# Designing a minibinder for a bacterial Roadblock/LAMTOR2 domain-containing protein

The target is a bacterial Roadblock/LAMTOR2 domain-containing protein.

Target sequence: MPFKAILKTLVEKTRGATGAILLDWEGEAVADFSKISDIDLPAIGAHKDIILNRTRDALTRLKGENMSPNAFIGDGVKTIGISTELAKIALSTIKEGYYLVVTMEKNKPLGMAFFESKKAIKDIEREMG

Starting binder: PVRFLKEFALEELPIFEDFNIYAMYVELPGDVVIAFVLDPRDGLIRAYEVPLSEFSEPERRVDEAQA

Structure prediction before any mutation:
Amino acid sequence: MPFKAILKTLVEKTRGATGAILLDWEGEAVADFSKISDIDLPAIGAHKDIILNRTRDALTRLKGENMSPNAFIGDGVKTIGISTELAKIALSTIKEGYYLVVTMEKNKPLGMAFFESKKAIKDIEREMG
Amino acid sequence: PVRFLKEFALEELPIFEDFNIYAMYVELPGDVVIAFVLDPRDGLIRAYEVPLSEFSEPERRVDEAQA
């Protein structure tokens, strides 16, 4: 097991990934793994609700713009990728109100993080029961 | 293919200033990603619909599909 080993594999398989953290519904860390010592993964967890709420607001502003089916399901957000000048972040929703966060180097593509996060989530959900 | 949806002033999507972000990508059911991209030259955020296969495939040039 455990969750840390899954996070380690995720970070090692994802080019440019610097760390990952698994969060519960309260934003508390269940497990984490980091390649570098200066990532404050718990601080990212403290902001997840703001990120989720802001993302849902942005999607609401797109209603009626001929998006694909299911675009109107605000609770259906699977992964949010954020690119900043310093780093990139992929925040994914999991069953039972858990969240997976992957951090990335600023110059690496987020697409790998989306893909590898889905694989890790399958393993995480299997471990959860 | 990538499809333009709408453009926003920076003030309409405050997450961009609150977190100093240049792009936000939101994966939704139905294998689609909504890309919100800030253009620093005009300060507008443009939203696009991108198929997930064009975004997450490691062997493809995802950056070419997001233009």

None of these binders has been made or tested, so every structure and every effect on binding is a prediction.

## The second strand and its neighbors

The first mutant, V26T, is a poorer predicted binder than the starting design, which remains the baseline. On the binder's second strand, V26 rests against target T55, L59 and V77. Threonine keeps only T55, and binder M24 also loses target I80. The two side chains are similar in shape, so the likely problem is a hydroxyl placed in a largely hydrophobic patch.

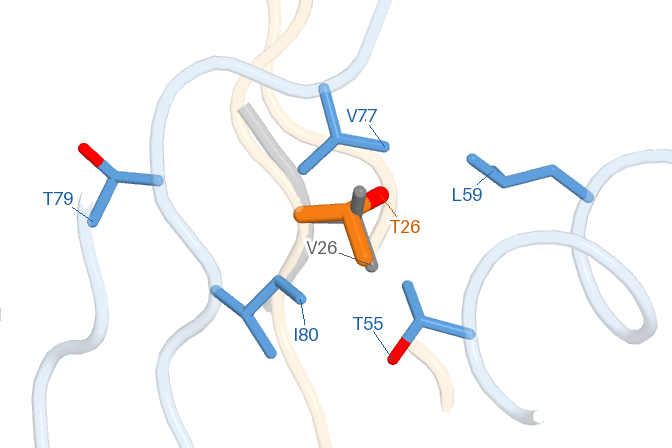
V26T beside target T55, L59, V77, T79 and I80, with the old side chain in gray, the new one in orange and target residues in blue. Throughout, dashed lines are the polar contacts of just the one model drawn; the text counts only contacts that most of the models share.

Combining I15E with Y25L reduces predicted binding. In the binder's first helix, I15 touches target I51 and R54, whereas glutamate reaches only R54. Leucine at 25 preserves the backbone hydrogen bond to target G81 and the contact with L110. Binder F19, M24 and F55 also lose contacts. Thinner hydrophobic packing is a plausible cause, but neither swap can be singled out.

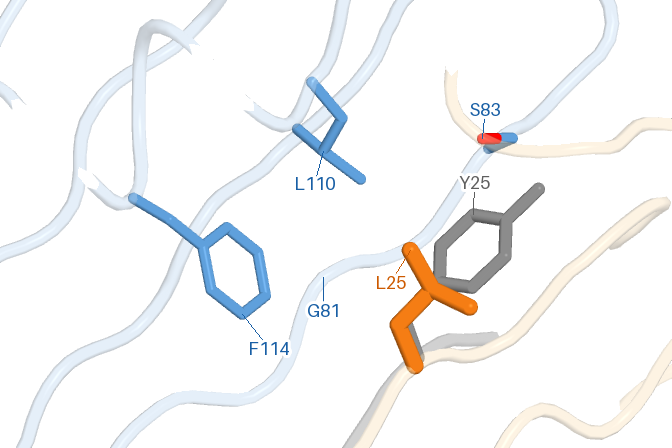
Y25L with target G81, S83, L110 and F114.

## The outer strands and the target loop

With E49D and S56N, predicted binding is unchanged. E49, on the binder's fourth strand, hydrogen bonds to both the backbone and side chain of target S68, and the shorter aspartate keeps only the backbone bond. Position 56, in the second helix, just grazes the target near G111 with either residue. The bond to the serine side chain looks dispensable.

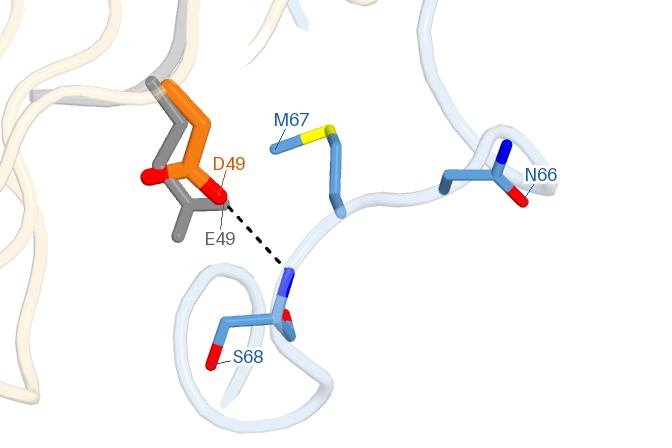
E49D with target N66, M67 and S68.

L5I is predicted to be neutral. On the binder's first strand, L5 lies against target L62 and M67. Isoleucine keeps both and adds E65, so either hydrophobic shape seems to serve.

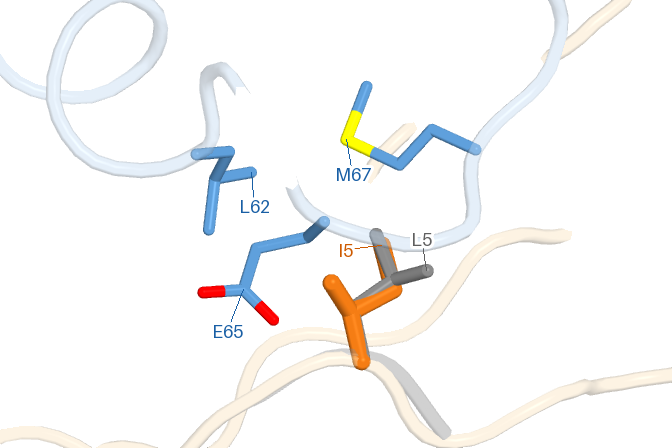
L5I with target L62, E65 and M67.

The pair R3K and I34V leaves predicted binding where it was. Lysine takes over arginine's hydrogen bond to the backbone of target N66. On the third strand, the smaller valine still meets target L59 but no longer reaches M67, at no evident cost.

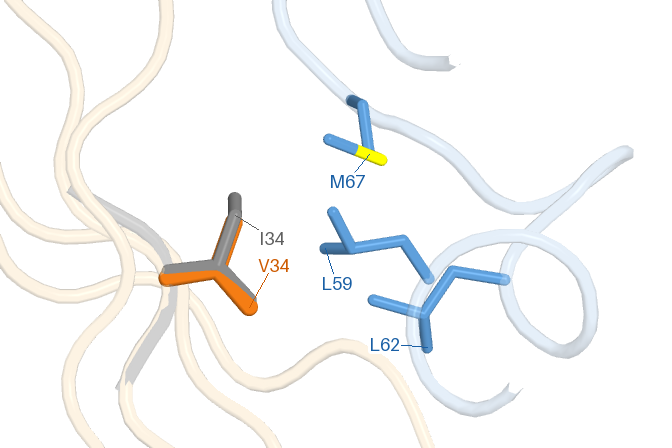
I34V with target L59, L62 and M67.

## Along the target's strand edge

For A23H, the predicted effect is neutral. Binder A23 pairs with target S83 through backbone hydrogen bonding. Histidine maintains this and adds a side-chain contact with the same serine. The pairing uses main-chain atoms, which may explain why such different residues both fit.

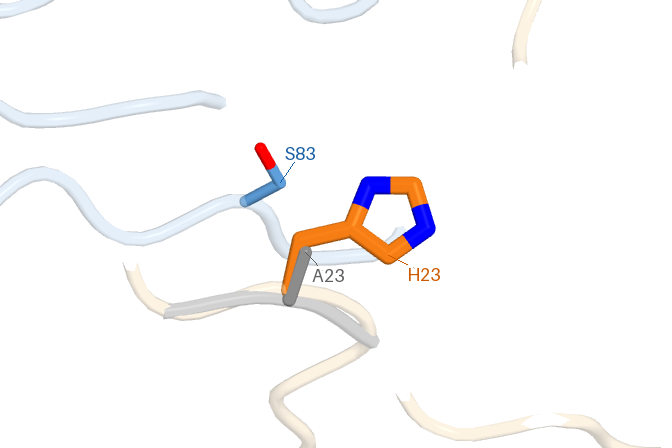
A23H with target S83.

I21A improves predicted binding and becomes the new baseline. In the loop before the binder's second strand, I21 leans on target I82, while alanine only brushes I82, S83 and T84. Binder I15 now reaches I82 and Y22 gains contact with S83, although I34 loses target L59. Removing bulk may let the neighboring residues settle more comfortably against the target.

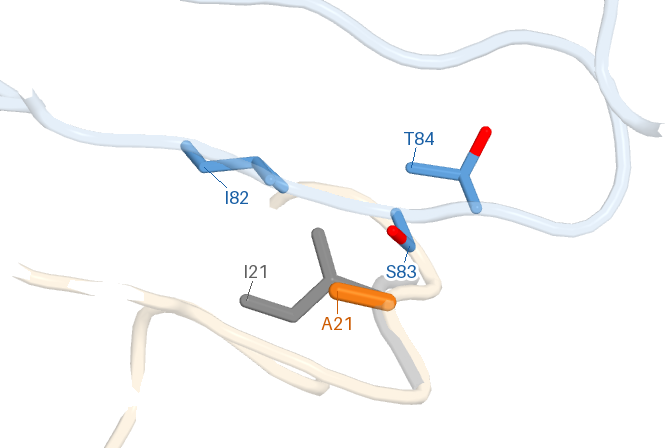
I21A with target I82, S83 and T84.

On this new baseline, M24L makes no difference to predicted binding. Methionine sits against target I80, but leucine makes only glancing contact there and nearby. Binder I15 loses target I51 and I82, while Y25, E27 and I34 gain contacts with target G81, T79 and L59, respectively. These shifts may cancel out.

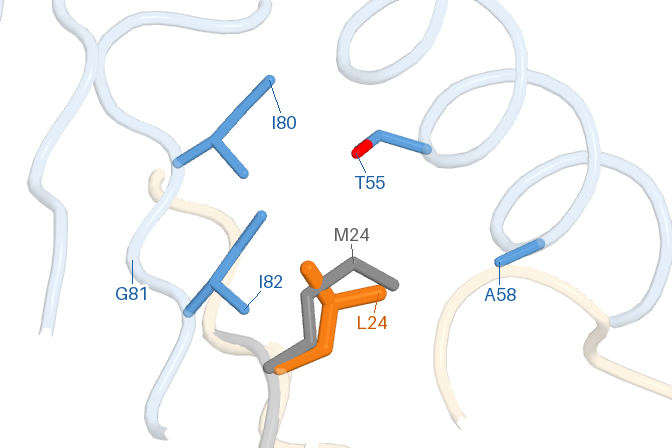
M24L with target T55, A58, I80, G81 and I82.

## Facing the target's helix

Pairing M24L with F36Y is also predicted to be neutral. L24 again sits loosely, and I15 loses the same contacts. On the binder's third strand, F36 touches target A58 and L62. Tyrosine retains these and hydrogen bonds to the backbone of A58 and L59, while the salt bridge between binder E12 and target R61 disappears.

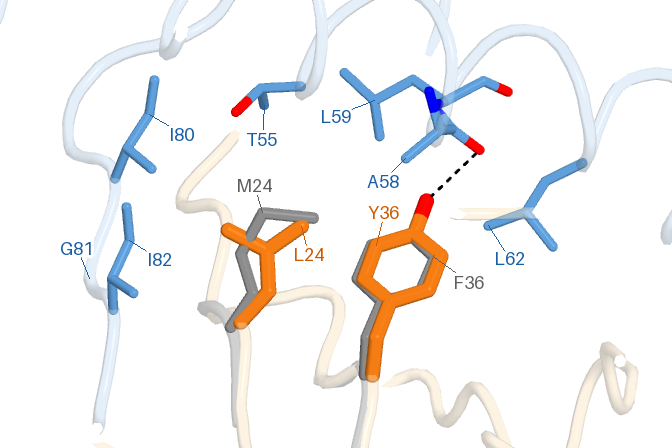
F36Y and M24L with target T55, A58, L59, L62, I80, G81 and I82.

F36Y alone leaves predicted binding unchanged. The same hydrogen bonding appears, and binder A47 loses contact with target L62. A hydroxyl gives up water to enter an interface, so its new bonds may only repay that cost.

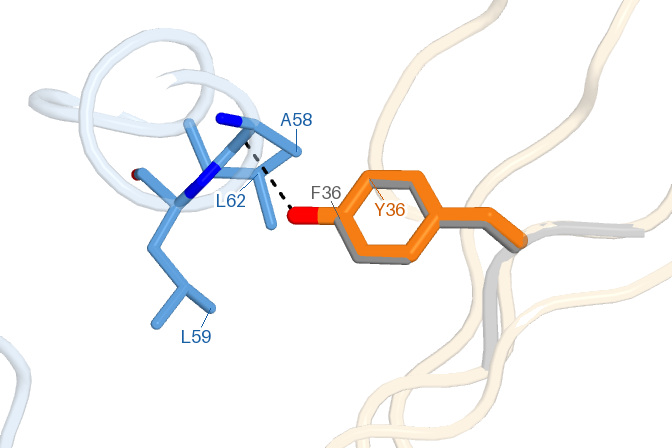
F36Y with target A58, L59 and L62.

The mutant with F36Y and P58F is a better predicted binder, and both swaps join I21A in the baseline. Y36 bonds to the target backbone as before, and binder Y22 loses target E85. Since F36Y alone is neutral, the gain points to P58F or to the combination. Neither proline nor phenylalanine at 58 touches the target consistently here, so the contacts do not explain the result. Replacing a proline could help the binder's second helix form, but that is conjecture.

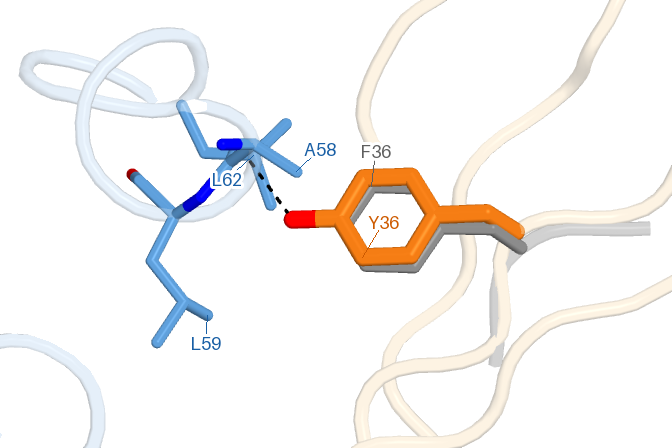
F36Y with target A58, L59 and L62.

The predicted effect of F8L is neutral. The ring of F8, on the first strand, spans target R61 and L62, whereas leucine meets only R61. Binder L5 also loses L62, and E12 gains packing against R61. This side of the interface appears to tolerate less coverage of L62.

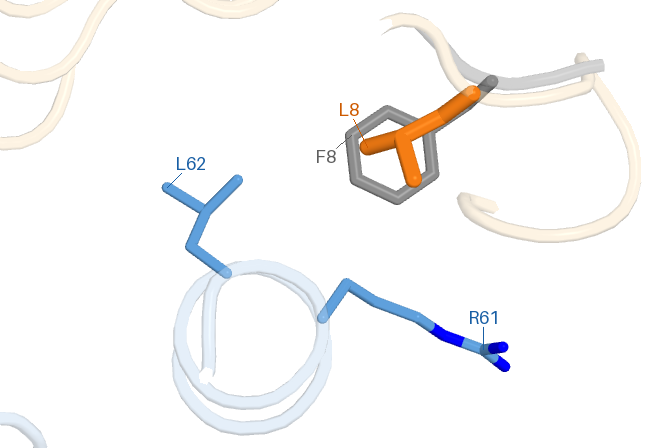
F8L with target R61 and L62.

P29T together with Y36M produces no change in predicted binding. Binder P29 sits in a loop against target G76. Threonine, which has the backbone NH that proline lacks, hydrogen bonds to G76 and also touches K78. Methionine at 36 keeps target A58 but gives up L62 and tyrosine's hydrogen bonding, and binder V26 loses target L59. A gain at one site could be masking a loss at the other.

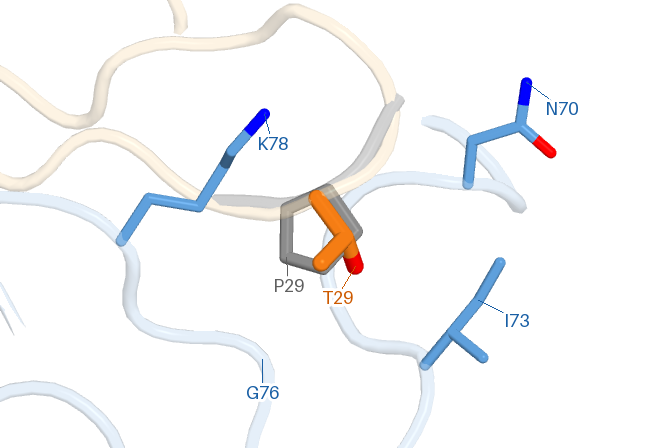
P29T with target N70, I73, G76 and K78.

## The first helix and the central strand

F19L is predicted to be neutral. At the end of the binder's first helix, F19 contacts target H47 and I51. Leucine holds both and picks up I82, which binder I15 releases. An aromatic ring is apparently unnecessary for covering this patch.

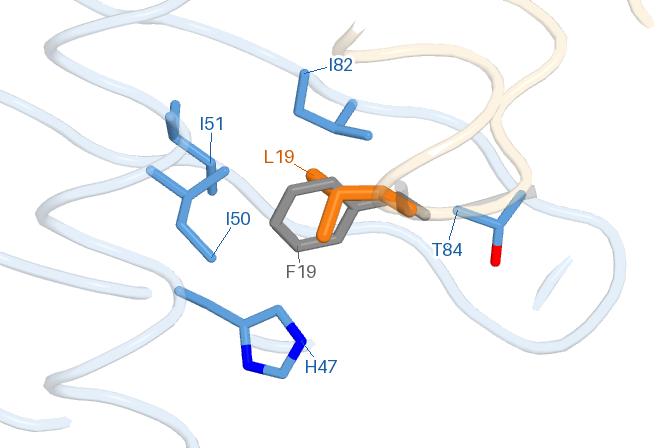
F19L with target H47, I50, I51, I82 and T84.

A21P with V26I is predicted to be deleterious. Proline presses against target I82, and isoleucine meets the same target T55, L59 and V77 as valine. Binder I15 loses I82, and E12 loses its salt bridge to target R61. Proline may undo the benefit of alanine, or isoleucine may crowd its site, and this mutant cannot separate the two.

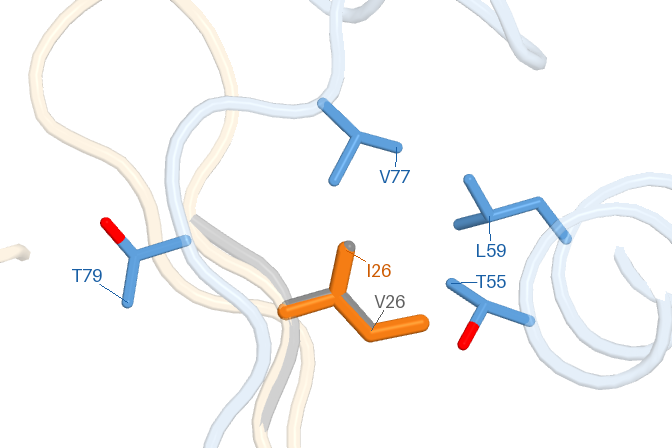
V26I with target T55, L59, V77 and T79.

## Back to the target loop

Predicted binding holds steady with L5V and E49K. Valine keeps target M67 and trades L62 for E65. Lysine abandons the hydrogen bonds to target S68 and only skims M67, while binder K6 gains a salt bridge to target E65. Even a charge reversal is tolerated in this pairing, suggesting again that the S68 bonds are optional.

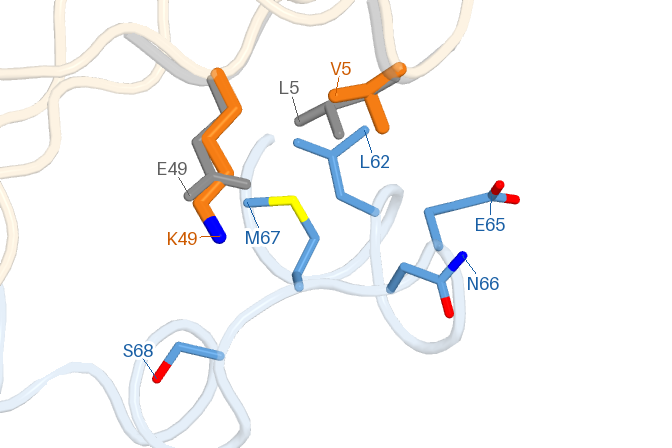
L5V and E49K with target L62, E65, N66, M67 and S68.

## Around the first helix

I15F and Y25V together have a negative predicted effect. Phenylalanine touches target R54 and I82, as isoleucine does. Valine keeps the backbone bond to target G81, but its side chain meets G81 and F114 instead of L110. Binder E12 loses its salt bridge to target R61, F19 loses H47, and E27 loses packing against T79. Either a bulkier residue at 15 or the missing ring at 25 could be unsettling the fit.

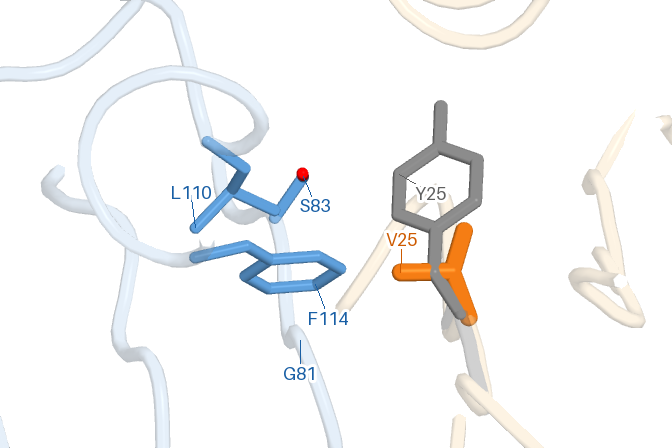
Y25V with target G81, S83, L110 and F114.

The mutant carrying D18T and F19Y is neither a better nor a poorer predicted binder. Threonine gives up the salt bridge from binder D18 to target R54. Tyrosine retains target H47 and I51, adds I50 and hydrogen bonds to H47. These changes may offset each other, or both may matter little.

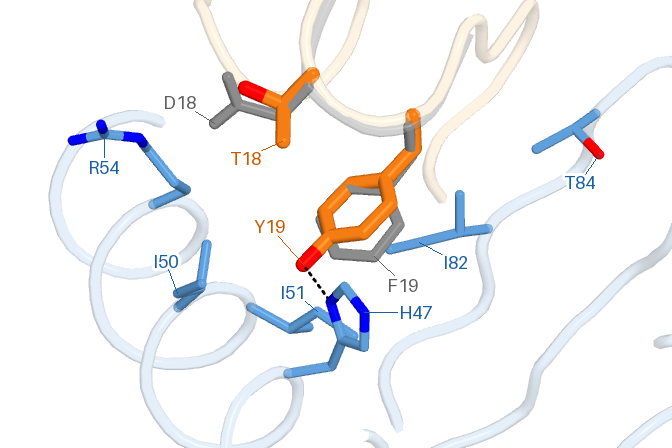
F19Y and D18T with target H47, I50, I51, R54, I82 and T84.

With L10R, predicted binding is unchanged. Neither residue at this binder loop position makes lasting contact with the target, which probably explains why a charge is tolerated.

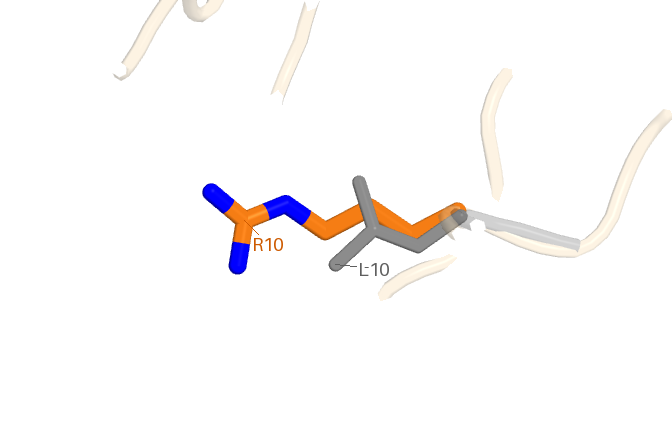
L10R, with no target residue close enough to be drawn.

## The whole interface

The best design carries I21A, F36Y and P58F. It is a far better predicted binder than the starting design, and its interface is modelled with confidence.

Final binder: PVRFLKEFALEELPIFEDFNAYAMYVELPGDVVIAYVLDPRDGLIRAYEVPLSEFSEFERRVDEAQA

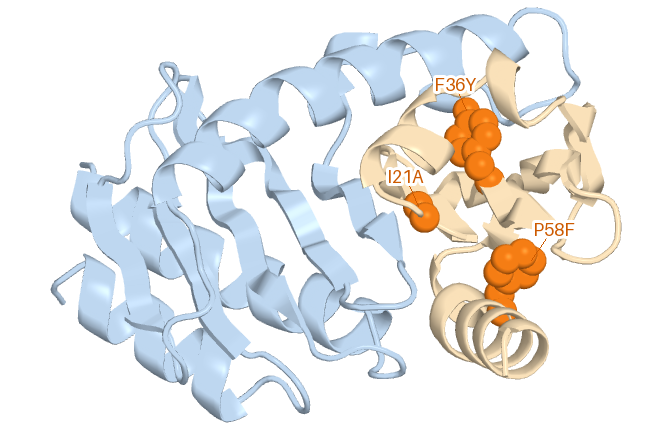
The final complex, with the target in pale blue, the binder in pale orange and side chains that differ from the start as orange spheres.

The predictions favor a binder whose second strand pairs with the target's strand edge, with Y22, A23, Y25 and E27 bonding to the backbone of target S83, G81, T79 and K78. Hydrophobic side chains surround this pairing. Binder M24, V26, L28 and I34 cover target I80, T55, V77 and L59, while L5, F8 and Y36 gather around target L62. On the other face, binder Y25 and F55 meet target L110.

The clearest preferences are valine over polar threonine at binder position 26 and small alanine over isoleucine at 21. Phenylalanine at 58 is favored alongside Y36, for reasons the contacts leave open. I15 and Y25 are worth keeping, since both mutants that replace them are poorer predicted binders, although their roles are never separated. The A21P and V26I combination is also best avoided.

There is more freedom elsewhere. Binder position 5 accepts leucine, isoleucine or valine, 19 accepts phenylalanine, leucine or tyrosine, and 36 accepts phenylalanine, tyrosine or methionine, though some of these appear only in paired swaps. Acidic binder residues E12, D18, E27, E59 and D63 form salt bridges with target R61, R54, K118 and K88, but those from E12 and D18 can be lost in neutral mutants. Extra hydrogen bonds do not reliably help either. Overall, the predictions favor intact strand pairing flanked by hydrophobic side chains that fit without crowding.